Client: The target is a cytoplasmic protein from Betaproteobacteria: MKPSYVVLKNNHYTSDKFRSDYVSGEALYSEIGLDQAALIKQNSGYVNTCATRMSLALIKSGVPIHGRLKVKNGKYKGRTVEPGAKLLADQLASPHALGKPQIFKATDAPAKLTGKKGVVFFWKIDGYGGGHIDVIETTNSTQVCNSACYFSAKEVWFWPLD

The starting design is a 64-residue minibinder: RSIEDLKEFIRELAKDDPELERKAMQFLKDSNGNAMLTIIMLLEDAKTRENYERIKQFKREFFQ

Predicted complex (target, then binder):
């Protein structure tokens, strides 16, 4: 069952490092008992924390997800998180998670996302082999473009939430 | 957009800060030349909101 947007947002660690409630990637991984610096040495892709931030937010919001990293510490010990944005998005498309997303091109994003809130996933980004997944809320097309835009993305997946 | 565009951005961002330039070029090496990962490392390292927003604007333009 889908969480409300406000529940998910409140459980989601912002990526804006200049907010007072910012949680660094190091602190994010430490919360789940893992060492981000060590993970980055094995695979530099771990510097991108968006899927781990979303995984943990979803777990905290009661959405069943699983992934390739085990939570070793804390309240959610024994659960798993998915550090890969595409693998996370694929499972969120399940009826047991968030259900079927709206899928459109990045050029349609201003028209499709203005005034909306929920989960967004940017895929097939020119020059990058990964994706980006985030919470989004916006009041105008300029804000959509400025907050989390990957305009070279050929696929934008969007799950509206309350 | 190219890795040379990213290197040029780094040099301008760090024009009066040789330590930042050295660190940013090391990020590029550590990421094996991956522009997105380098930009994420720059965002995480940014010490001022001004530089953070400059890096975000560059990201928007680079992946436009």

Where do they meet?

Consultant: Binder helix 3 lies against target S44, G45, V47, N48, Y128 and Y150, and its end reaches target K17 and Y22. Helix 4 meets target K17 and F18, then I125, N146 and S152. None of these binders has been made or assayed, so structures and outcomes alike are predictions.

Client: The first round pairs L43W with Y52N. What happens?

Consultant: Binder L43 grazes target K17, while Y52 rests against target K17 and F18. The pair gives a much poorer predicted binder. No reliable pose emerges; losing the ring or adding tryptophan's bulk could be responsible.

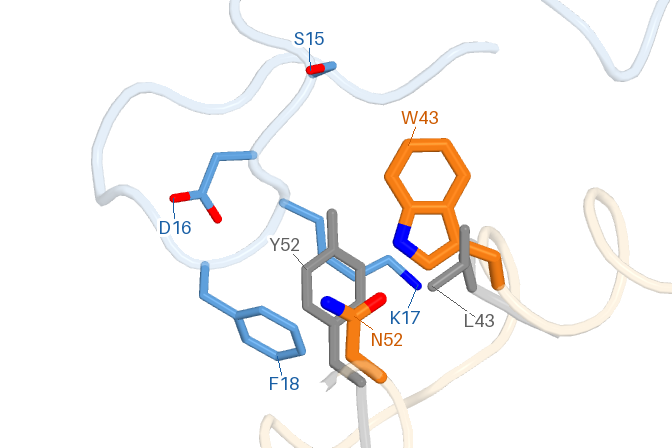
L43W and Y52N by target S15 to F18, with old side chains gray, new ones orange and target residues blue. The close-ups each come from a single predicted structure, whose polar contacts are dashed; the discussion ignores those that don't recur across predictions.

Client: What about K59G, in helix 4?

Consultant: The lysine lightly touches target Y150. With glycine, predicted binding is weaker. G59 brushes target F151 and the pose shifts, gaining a salt bridge to target D16 but losing contacts with V47 and N48. Glycine's flexibility may loosen the helix.

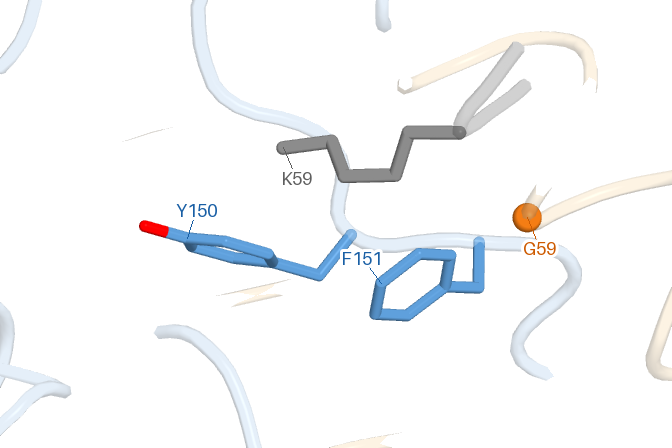
K59G beside target Y150 and F151.

Client: And F62Y, further along that helix?

Consultant: F62 has no lasting contact with the target. The mutant is predicted to bind more tightly and becomes the best design so far. Y62 makes no lasting contact either, though binder Y52 gains a hydrogen bond to the backbone of target K17. Any benefit of the added hydroxyl seems indirect.

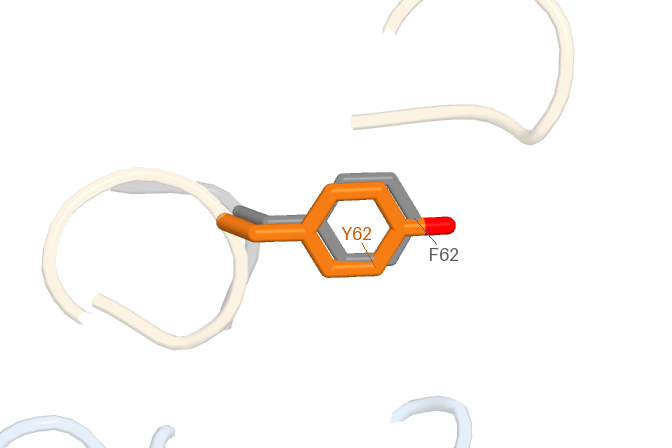
F62Y, with no target residue near enough to draw.

Client: Keeping Y62, what does D45E do?

Consultant: D45, at the end of helix 3, just reaches target K17. Glutamate makes a better predicted binder and is carried forward. Its own contact stays slight, but binder F27 now meets target S44 and V47, and the hydrogen bond from binder Y52 moves to the backbone of target S15. Glutamate suits helices better than aspartate, which may help.

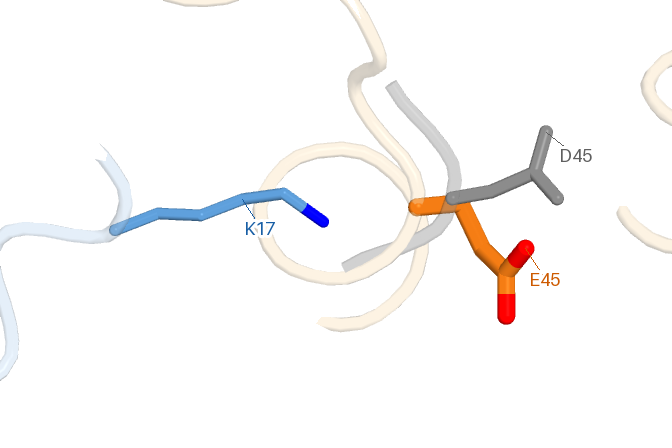
D45E near target K17.

Client: How does L37T fare?

Consultant: L37, in helix 3, nestles among target S44, G45, V47 and Y128. The mutant is predicted to bind more weakly than the best design so far. Threonine keeps only target S44 and V47, probably being too short to span the patch.

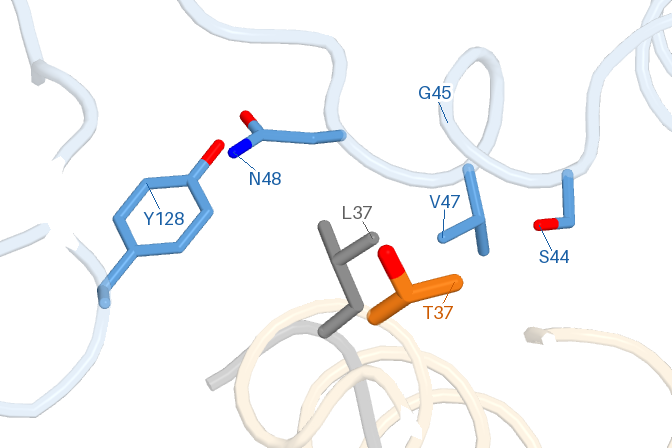
L37T with target S44, G45, V47 and Y128.

Client: And binder I40A, a turn along?

Consultant: That isoleucine sits against target V47 and N48. Predicted binding is far weaker with alanine. The model finds no dependable placement, suggesting that a methyl group cannot replace this hydrophobic bulk.

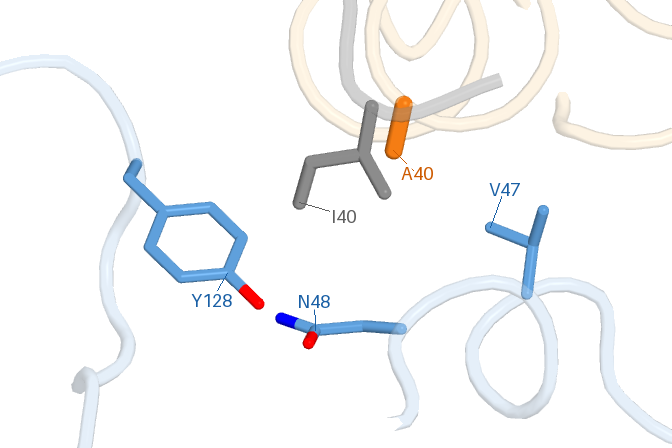
Binder I40A with target V47, N48 and Y128.

Client: What comes of F63L?

Consultant: F63, near the binder's C-terminus, now lies on target G127. Leucine yields a much poorer predicted binder. It only skims target I125, D126 and S152; a flat ring probably covers the glycine backbone better than a branched chain.

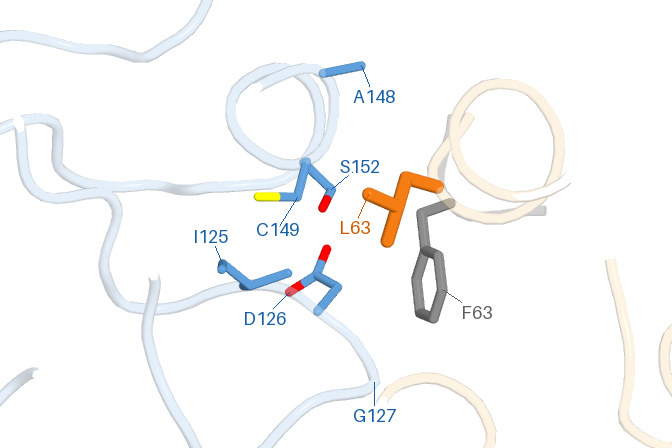
F63L near target I125, D126, G127 and S152.

Client: What if Y52 changes alone, as Y52M?

Consultant: The tyrosine leans on target K17 and F18 and hydrogen-bonds to the backbone of S15. This design is predicted to bind much more weakly. Methionine keeps the packing but loses that bond, so the ring, its hydroxyl or both likely matter.

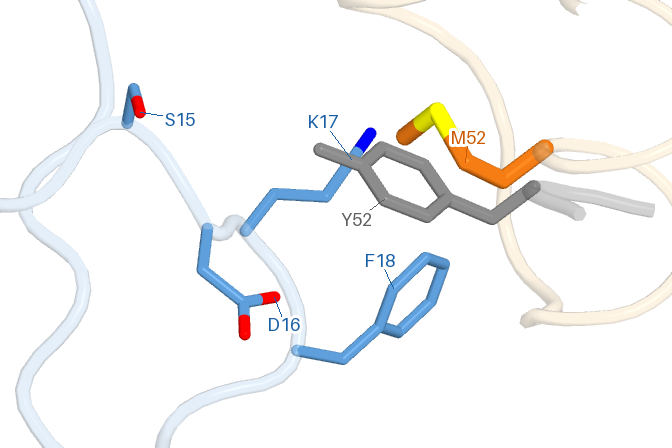
Y52M beside target S15, D16, K17 and F18.

Client: Does R1M make a difference?

Consultant: R1, at the binder's N-terminus, has no stable partner on the target. The mutant is a far poorer predicted binder. Methionine finds no partner either. Binder F27 leaves target S44 and V47 while other contacts form, but nothing local explains so large an effect.

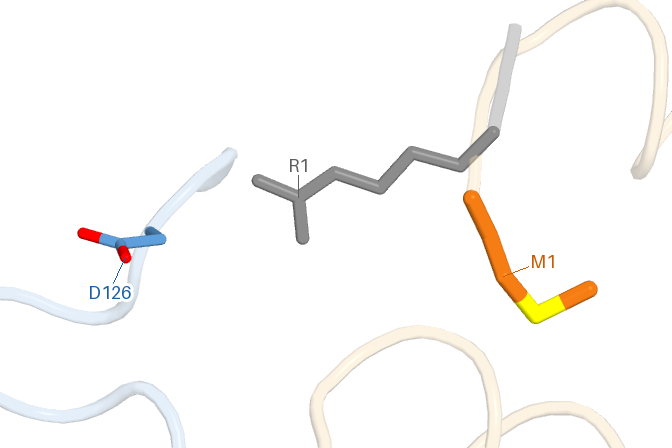
R1M with target D126.

Client: How about F27Q, in helix 2?

Consultant: F27 covers target S44 and V47. Predicted binding weakens sharply. Glutamine only grazes those two and target I40, so a polar amide seems a poor substitute for the ring on this target helix.

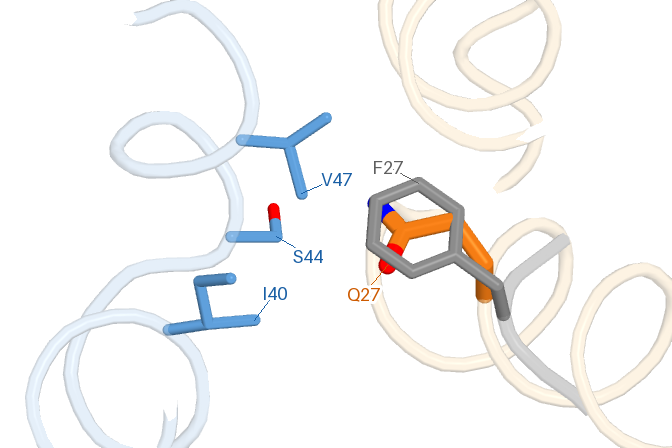
F27Q facing target I40, S44 and V47.

Client: This round combines M36L and K59Y. What follows?

Consultant: Binder M36 contacts target Y128 and Y150, and K59 now lies against Y150 and hydrogen-bonds to it. Together the mutations make a much poorer predicted binder. L36 reaches only target Y128, while Y59 touches Y150 without the bond. A looser hold on that tyrosine may be the cause, but neither mutation can be singled out.

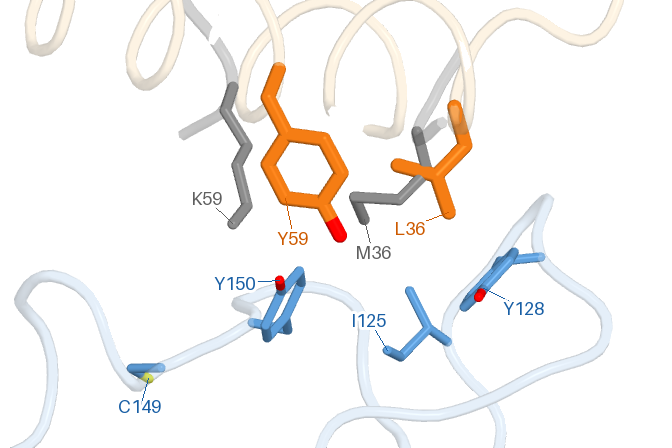
M36L and K59Y around target Y128 and Y150.

Client: And L37I with K59A?

Consultant: L37 spans target S44, G45, V47 and Y128, and K59 holds target Y150. This combination is expected to bind more weakly. I37 misses target V47, and A59 meets target C149 instead of Y150. Either loss could contribute, consistent with the earlier mutations at both positions.

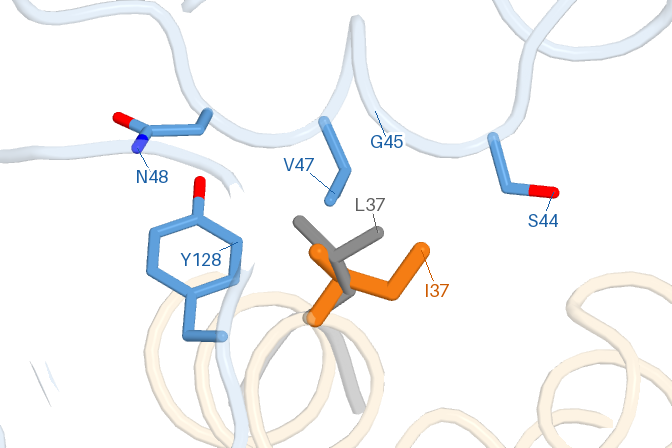
L37I among target S44, G45, V47 and Y128.

Client: What does R49W do in helix 4?

Consultant: R49 lies along target F18 and hydrogen-bonds to its backbone. The result is a poorer predicted binder. Tryptophan retains the packing without the bond, which suggests that arginine's polar tip contributes.

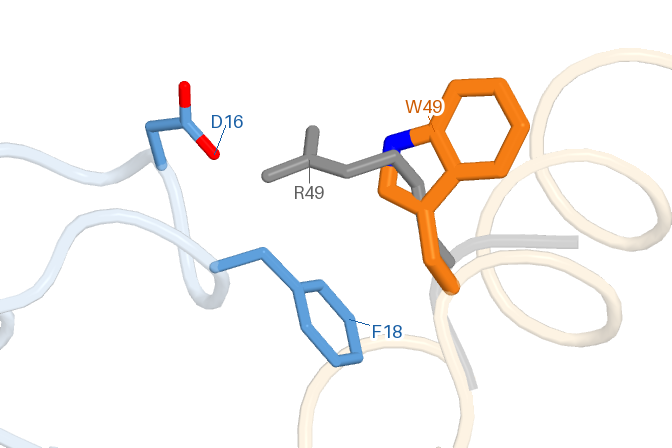
R49W near target D16 and F18.

Client: What about M41F plus E44T, in helix 3?

Consultant: M41 brushes target V47. E44 hydrogen-bonds to target Y22 and, through its own backbone, to target K17. The pair is predicted to bind more tightly, giving a new best design so far. F41 still only brushes V47, and T44 keeps just the backbone bond. Binder Y52 gains packing against target D16 but loses its bond to S15. These contacts don't explain the gain or show which mutation supplies it.

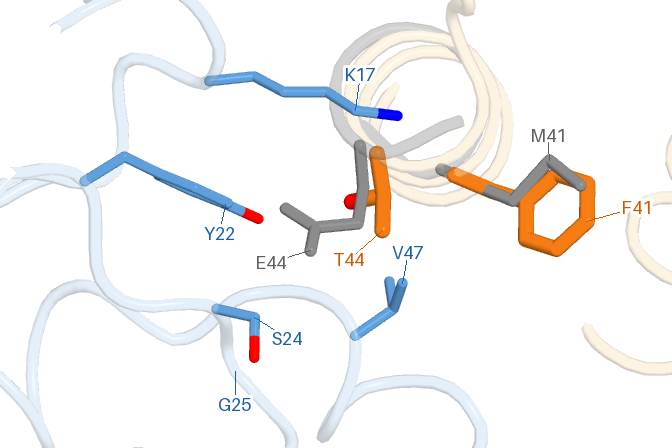
M41F and E44T with target K17, Y22 and V47.

Client: On that design, how do E45K and A46G fare?

Consultant: E45 lightly touches target K17, and the backbone of A46, in the following loop, hydrogen-bonds to that lysine. Modelled binding is much weaker. Both contacts survive, but binder F63 loses a backbone bond to target S152. Positive charge near K17 or a floppier loop might be responsible.

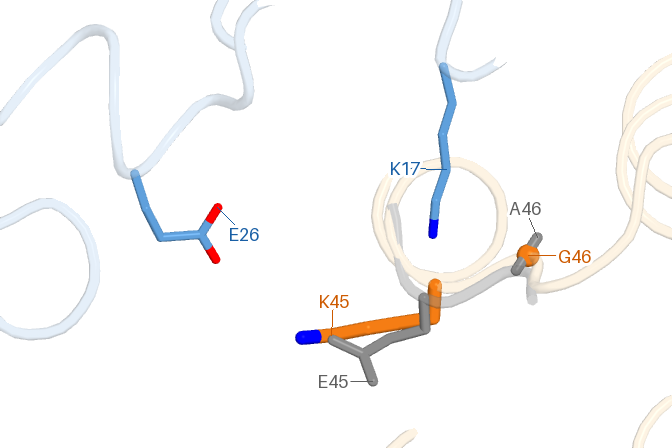
E45K and A46G near target K17 and E26.

Client: And S31N, in helix 2?

Consultant: S31 makes glancing contact with target S44. Asparagine gives a far poorer predicted binder. It forms a hydrogen bond to S44, yet binder F63 comes off target G127. The larger side chain may disturb how the binder sits.

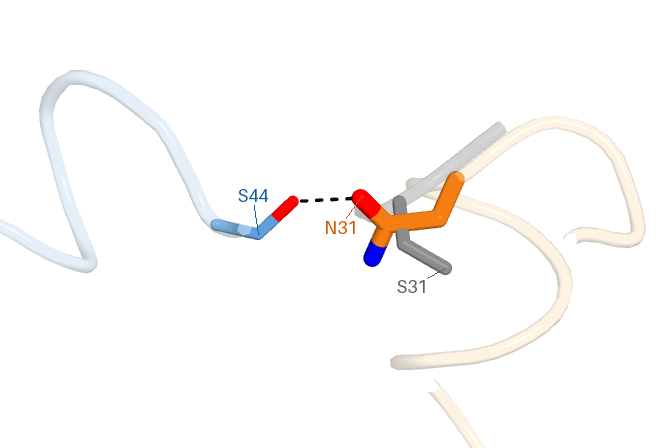
S31N beside target S44.

Client: Which design comes out best overall?

Consultant: The one carrying M41F, E44T, D45E and F62Y. It is a far better predicted binder than the start, with a confidently modelled interface.

Its sequence is: RSIEDLKEFIRELAKDDPELERKAMQFLKDSNGNAMLTIIFLLTEAKTRENYERIKQFKREYFQ

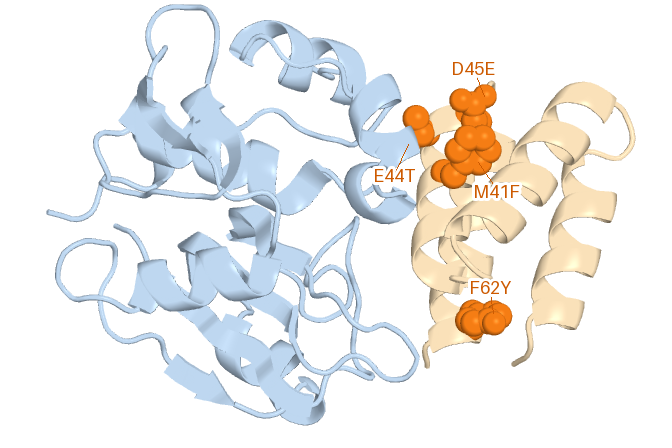
The final complex, with the target pale blue, the binder pale orange and the mutated side chains as orange spheres.

Client: So what does this target want from a binder?

Consultant: The predictions favor a broad hydrophobic face. That means an aromatic ring at binder position 27 over target S44 and V47, leucine at 37 bridging target V47 and Y128, and isoleucine at 40 against target V47 and N48. Binder M36 spans target Y128 and Y150, though no mutation isolates its role.

Along helix 4, they favor side chains that combine packing with polar groups: R49 at target F18, Y52 over target D16 to F18, and K59 at target Y150. Position 63 prefers phenylalanine over target G127. The backbones of binder T44 and A46 hold target K17.

They disfavor shrinking the hydrophobic anchors or replacing the rings at 27, 52 and 63. Asparagine at 31, methionine at 1, glycine at 59 and lysine at 45 paired with glycine at 46 are also best avoided. The predicted gains all come from mutations outside the main packing positions, so the pattern favors preserving those anchors and varying their surroundings cautiously.